# Designing a minibinder against a DUF4783 protein

The target is a DUF4783 domain-containing protein from Bacteroidota, and the sequence here may be one domain of it. The site spans several strands and an adjoining loop, mixing hydrophobic side chains with polar and charged ones.

Target sequence: MKLTISILYFFFSLFFGSADIPEEIVTALKQGKSTELVKYFGEKVSVKISNQEDVLSKSQAEANIKYFFEKHAVKAFSSSHISSMNNSAQYITGSLETANGKFRVSILIRNNLISQFRIEDDNE

The starting design is a helical minibinder of 66 residues: LEEEIRILERLEPLVSPEKRALARMGIALGRGLRLDLREQGPEARESPEFQEIMRGVRRIVHIVQN

Backbone model:
């Protein structure tokens, strides 16, 4: 029952018309919807899923992530940290619970676009 | 650049949770700059965005080390 950074974050800056791209991305992860994530992809995205890492186009990145969600039905996503470097870079880490495994997801946002998307086994 | 990434990768598991989150961001930023250099060549260092991010990475290293 601890208050988290997510609760402060949920207050979304007193709702003065600020778009909150990390919150939209977290919502898309909770829903397991690659089509919502693709809205925030840059033209090239560094994607790592398991042991495969490549720089992909927006459409290739969506396809790979869609395939992952088809194989791993999302049950929940819990962001553990959202960090910022001034206004130009944001970093989201969290735990993705699926029907057949738990994974760590890491996302780097540069210039309001996803530039890195990583899914790794959660073997803490 | 490579030195900064190496430092952060080494320290990330050893530091407090707040510093760990910052170190992870620094590592991600550093990897992005490395990719910029690979894709665009050494002239990527001249862009204002590259320089701003590099300054951020250096600041993160300082915070994580101290």
């Amino acid at each position: 029952m601890k208050l988290t950074i997510s609760i402060l974050y949920f207050f979304f800056s007193l709702f003065f018309g600020s778009a909150d791209i990390p919150e939209e991305i977290v919502t898309a992860l909770k829903q397991g919807k690659s089509t919502e994530l693709v809205k925030y992809f840059g033209e090239k995205v560094s994607v790592k899923i398991s042991n495969q890492e490549d720089v992909l186009s927006k459409s290739q990145a969506e396809a790979n992530i869609k395939y992952f969600f088809e194989k791993h039905a999302v049950k929940a996503f819990s962001s553990s940290h959202i960090s910022s470097m001034n206004n130009s870079a944001q970093y989201i880490t969290g735990s993705l619970e699926t029907a057949n495994g738990k994974f760590r997801v890491s996302i780097l946002i540069r210039n309001n676009l996803i530039s890195q998307f990583r899914i790794e086994d959660d073997n803490e | 650049l490579e030195e900064e990434i190496r430092i952060l990768e080494r320290l990330e598991p050893l530091v407090s949770p707040e510093k760990r989150a910052l170190a992870r961001m620094g590592i991600a930023l550093g990897r992005g700059l490395r990719l910029d250099l690979r894709e665009q060549g050494p002239e990527a260092r001249e862009s204002p965005e590259f320089q701003e991010i590099m300054r951020g990475v250096r600041r993160i290293v300082h915070i994580v080390q101290n």

The binder's helix 2 lies across the target's Y91 and L108, while helix 4 meets the target's R110 and the loop around M85 to S88. All structures and binding changes described here are a computational model's predictions, not experimental observations. Each candidate is made from the running best and compared with it.

1. What do M25K and D36E do in helix 2? By the model, they make the design far less likely to bind, and both are dropped. M25 rests against the target's Y91 and S83 to M85, while D36 forms a salt bridge with the target's R110. The variant cannot be placed reliably. Burying lysine's charge may be costly, but the longer acid could also contribute.

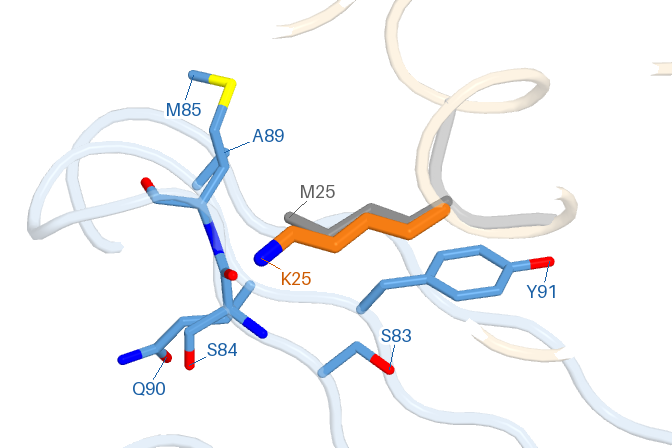
M25K overlaid on the earlier pose near the target's M85 and Y91, with the old side chain gray, the new one orange and target residues blue. In every panel, a dashed line is a polar contact in that particular model; some don't hold up in repeat predictions, and the text doesn't count them.

2. How does G32S fare in the same helix? It is predicted to bind more tightly and becomes the running best. Glycine only grazes the target's R110 and Q116, whereas serine hydrogen bonds to R110. That bond plausibly outweighs the one lost between the binder's E52 and the target's N86.

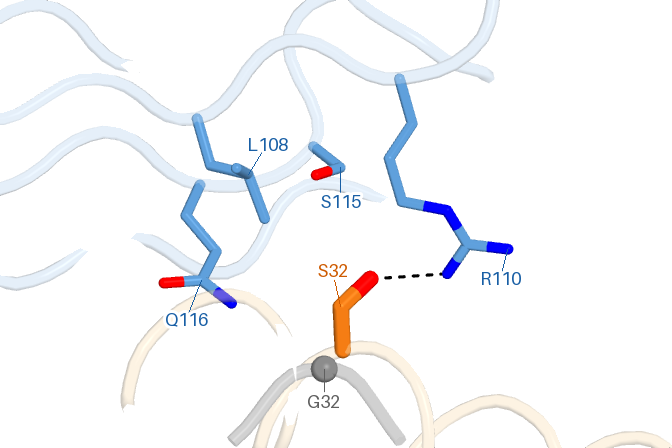
G32S beside the target's L108, R110 and Q116.

3. What about E18K, in a binder loop, with L35R in helix 2? The pair is predicted to destabilize the complex greatly and is discarded. Beforehand, E18 has no lasting contact and L35 leans on the target's V55. Both substitutions add positive charge facing an arginine-rich site, but without a dependable pose, neither can be singled out.

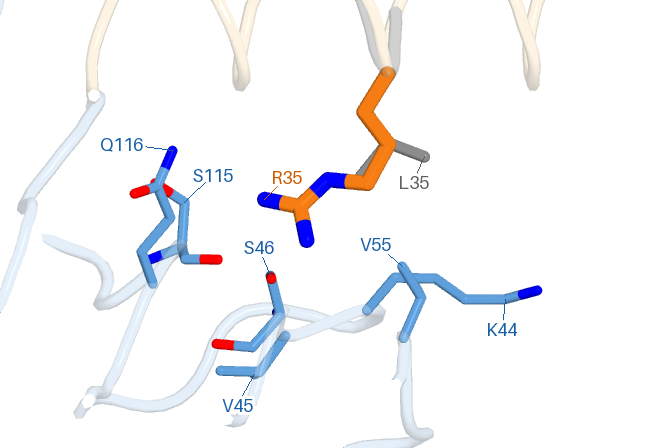
L35R overlaid on the earlier pose, near the target's K44 and V55.

4. What happens with A28M in helix 2? Predicted binding is weaker, so alanine stays. Methionine keeps alanine's contacts with the target's Y91, L108 and Q116 and extends to S106, I107 and R118. Meanwhile, the binder's R24 loses its packing against the target's Y91, suggesting that these long side chains, a helical turn apart, compete for room.

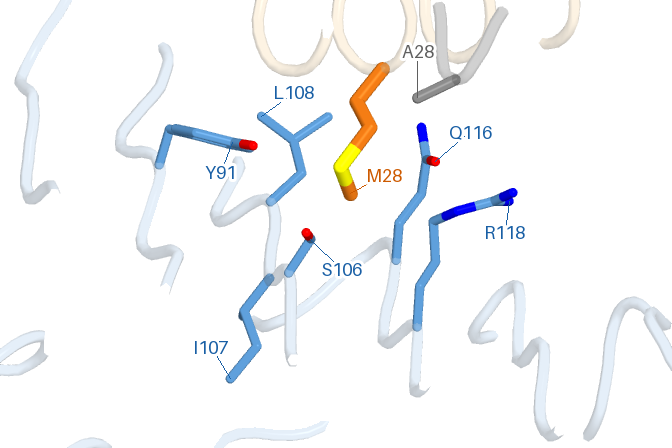
A28M among the target's Y91, S106, L108 and R118.

5. How do A21P, M25Y and R31L work together in helix 2? They are predicted to stabilize the complex, and all carry forward. Y25 lies against the target's I82, M85, Y91 and L108 and hydrogen bonds to its A89 backbone. L31 removes a positive charge near the target's R118, while P21 trades packing on the target's H81 for glancing contacts. Tyrosine's fit and reduced repulsion are both plausible reasons.

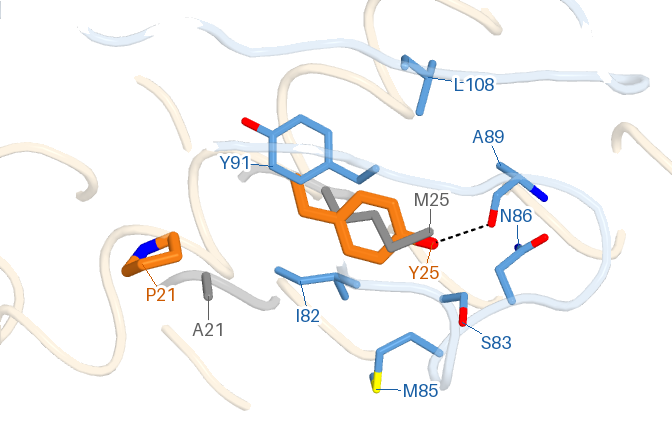
M25Y and A21P with the target's I82, M85, A89 and Y91.

6. What follows from S32K with E52T and I53Q in helix 4? This candidate is predicted to bind far more weakly and is set aside. In the running best, S32 hydrogen bonds to the target's R110, I53 packs against that arginine, and E52 bonds to the target's N87 and S88. No trustworthy pose emerges, though lysine beside arginine and a loosened grip on the loop could both hurt.

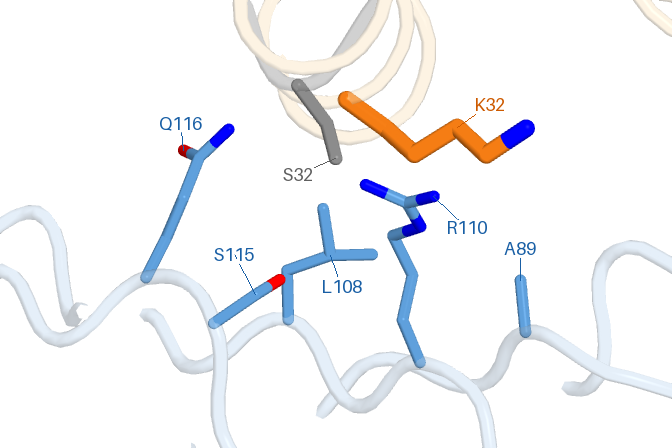
S32K near the target's L108, R110 and Q116.

7. Where do L31R and I53R lead? The model rates the design less likely to bind, so neither is kept. R31 again sits near the target's R118. R53 gains hydrogen bonds to the target's S88 and N111 but brings positive charge to its R110, which loses a salt bridge with the binder's E49. Repulsion seems to outweigh the new bonds.

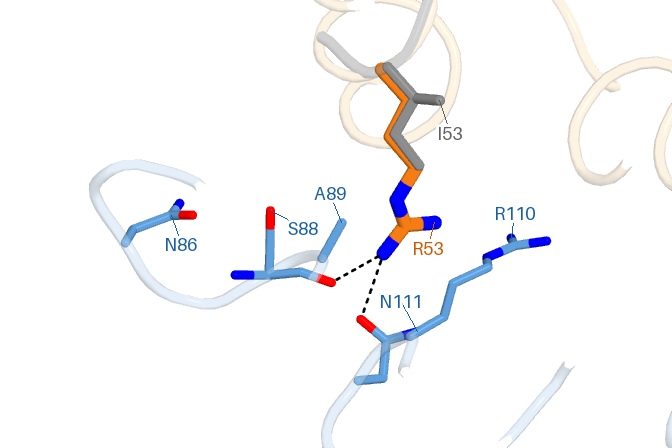
I53R beside the target's S88, R110 and N111.

8. What is the effect of D36Y with G56R? Predicted binding weakens sharply, and the running best stands. Tyrosine cannot reproduce D36's salt bridge to the target's R110, and arginine adds bulk where G56, in helix 4, skims the target's M85 and N86. Either could be responsible, as the variant's placement is uncertain.

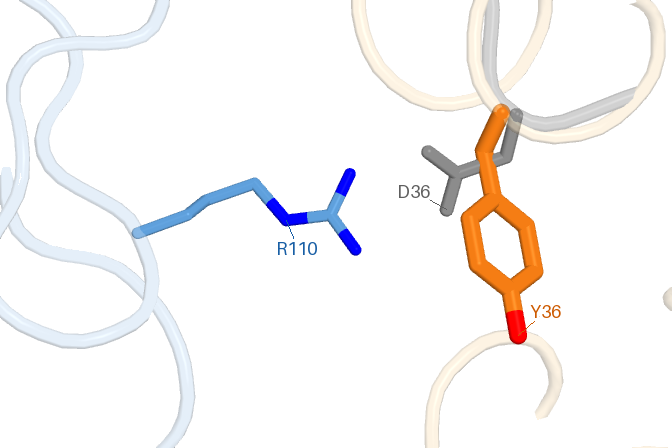
D36Y overlaid on the earlier pose, next to the target's R110.

9. How does A28F compare? It is far less likely to bind, by the model, and is dropped. Alanine nestles against the target's Y91 and L108. A rigid ring may be too bulky there, although there is no reliable pose to confirm a clash.

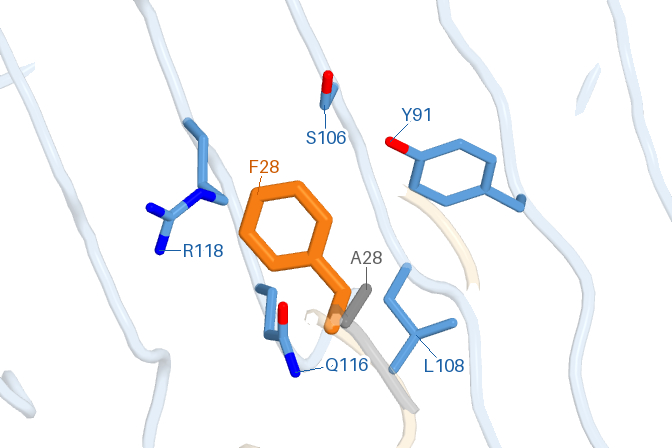
A28F overlaid on the earlier pose, near the target's Y91, L108 and Q116.

10. What comes of L35R, G56A and R59Q? Together they are predicted to bind more tightly, giving a new running best. R35 keeps leucine's contact with the target's V55 and adds a hydrogen bond to its K44 backbone. A56 settles against the target's M85, which Q59 still touches without arginine's backbone bond. The credit cannot be divided, but R35, also in candidate 3, is evidently acceptable in this company, perhaps because R59Q offsets its charge.

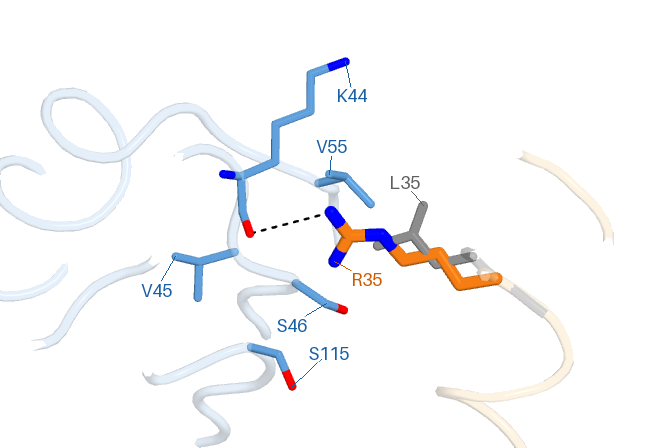
L35R with the target's K44, S46 and V55.

11. What do Y25F and R35L change? They are predicted to destabilize the complex severely, and neither is retained. The binder adopts a different pose, with F25 leaving the target's loop for strand residues including T93, S106 and R118, and L35 making no steady contact. Losing the tyrosine hydroxyl and the bond to the target's K44 may remove interactions that hold helix 2 in register.

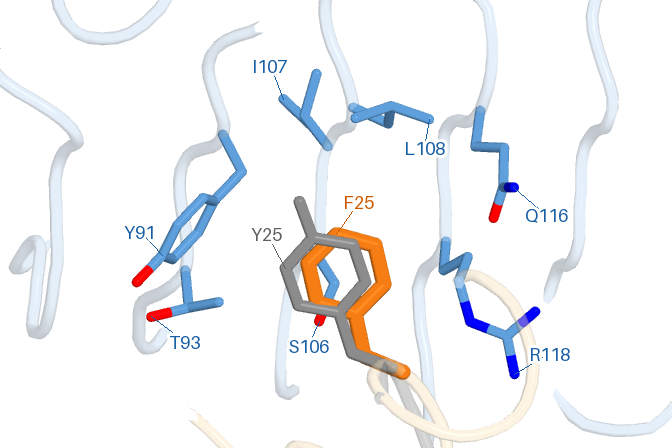
Y25F, with the old binder overlaid on the new pose, near the target's Y91, S106 and R118.

12. How does R24M do in helix 2? The model predicts weaker binding, so arginine remains. Methionine touches the target's Y91 and R104 just as arginine does, and it removes a like charge near R104. The contacts do not explain this result.

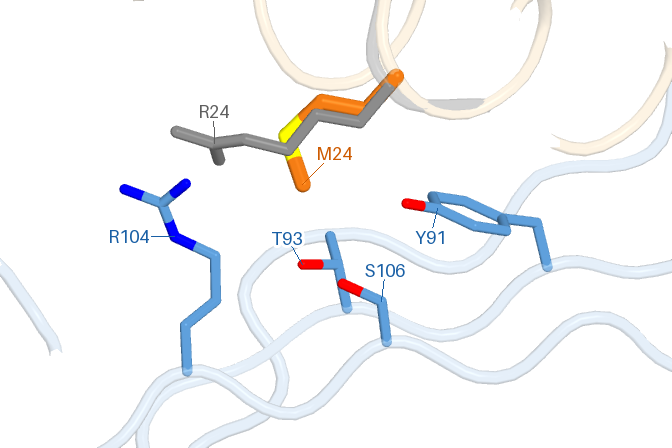
R24M beside the target's Y91 and R104.

13. What about E49G and E52K in helix 4? By the model, binding becomes much less likely, and both are rejected. E49 forms a salt bridge with the target's R110, and E52 hydrogen bonds to its N87 and S88. The variant has no convincing placement. Removing both acids probably costs these interactions, and glycine may also loosen the helix.

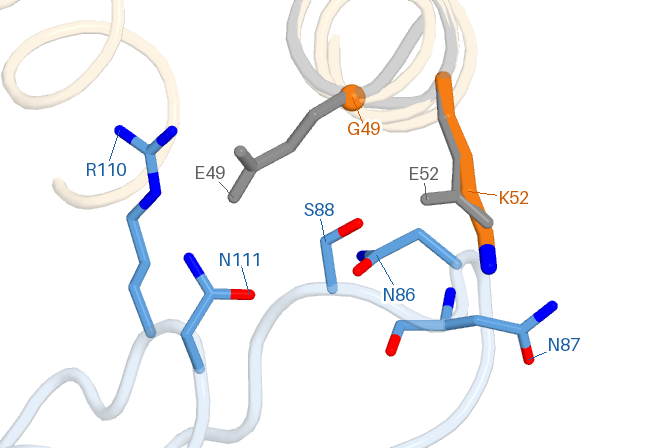
E52K and E49G overlaid on the earlier pose, near the target's N87, S88 and R110.

14. How do Y25E and I60W turn out? The design is predicted to bind much more weakly and goes no further. Glutamate puts a charge where Y25's ring meets the target's I82, Y91 and L108, while tryptophan enlarges a helix 4 residue that only brushes the target's M85. With the pose unresolved, buried charge and crowding both remain possible.

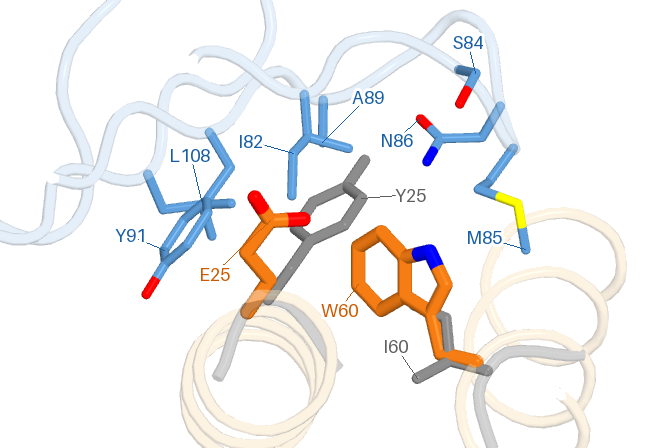
Y25E and I60W overlaid on the earlier pose, near the target's I82, M85 and Y91.

15. What happens when R24M and A28M are combined? They are predicted to stabilize the complex, and both join the running best. M24 shifts from the target's Y91 and R104 to its R118. M28 gives up alanine's contact with the target's Y91 but covers S106 to L108, Q116 and R118. Since candidate 12 differs only by lacking A28M, that substitution helps when M24 is present. The methionines may share space well, though other positions have also changed since A28M's setback in candidate 4.

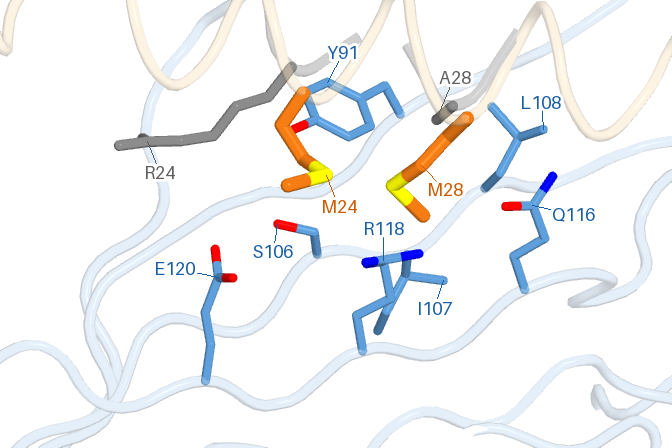
A28M and R24M among the target's Y91, L108, Q116 and R118.

16. What does E52Q do in helix 4? Predicted binding is far weaker, so glutamate stays. E52 hydrogen bonds to the target's N87 and S88, whereas glutamine engages only N86. The binder's Y25 also loses contact with the target's I82 and S84. Because the two side chains are similar in size, the carboxylate's charge and ability to accept hydrogen bonds probably help position this loop.

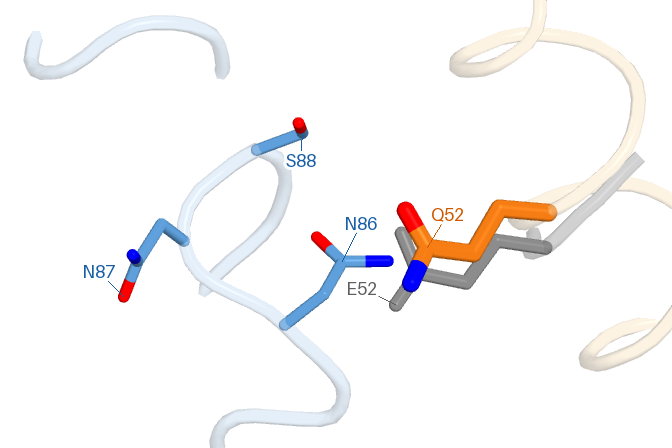
E52Q beside the target's N86, N87 and S88.

The overall best is candidate 15, which the model rates far more likely to bind than the start. It carries A21P, R24M, M25Y, A28M, R31L, G32S, L35R, G56A and R59Q.

Final sequence: LEEEIRILERLEPLVSPEKRPLAMYGIMLGLSLRRDLREQGPEARESPEFQEIMRAVRQIVHIVQN

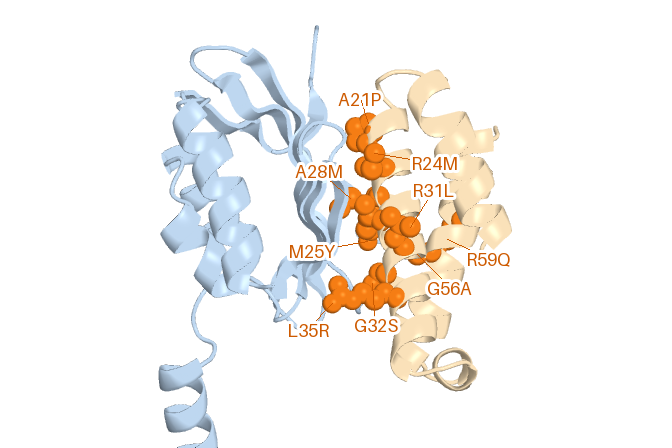
The final complex, with the target pale blue, the binder pale orange and side chains that differ from the start as orange spheres.

What does this target want from a binder? On helix 2, the predictions favor tyrosine at 25, for packing and hydrogen bonding, and flexible methionines at 24 and 28 together. They favor a small polar serine at 32 and an aspartate at 36, both facing the target's R110. Neutral L31 and backbone-bonding R35 also fit, though their support comes from combined substitutions.

On helix 4, the clearest predicted preference is glutamate at 52 to hold the target's loop. Nearby, I53 packs against the target's R110, and A56, Q59 and I60 gather around its M85. The predictions argue against an aromatic ring at 28 and even a conservative amide at 52. With less certainty about individual causes, they also disfavor charge at 25 and positive side chains at 31, 32 or 53, close to the target's arginines.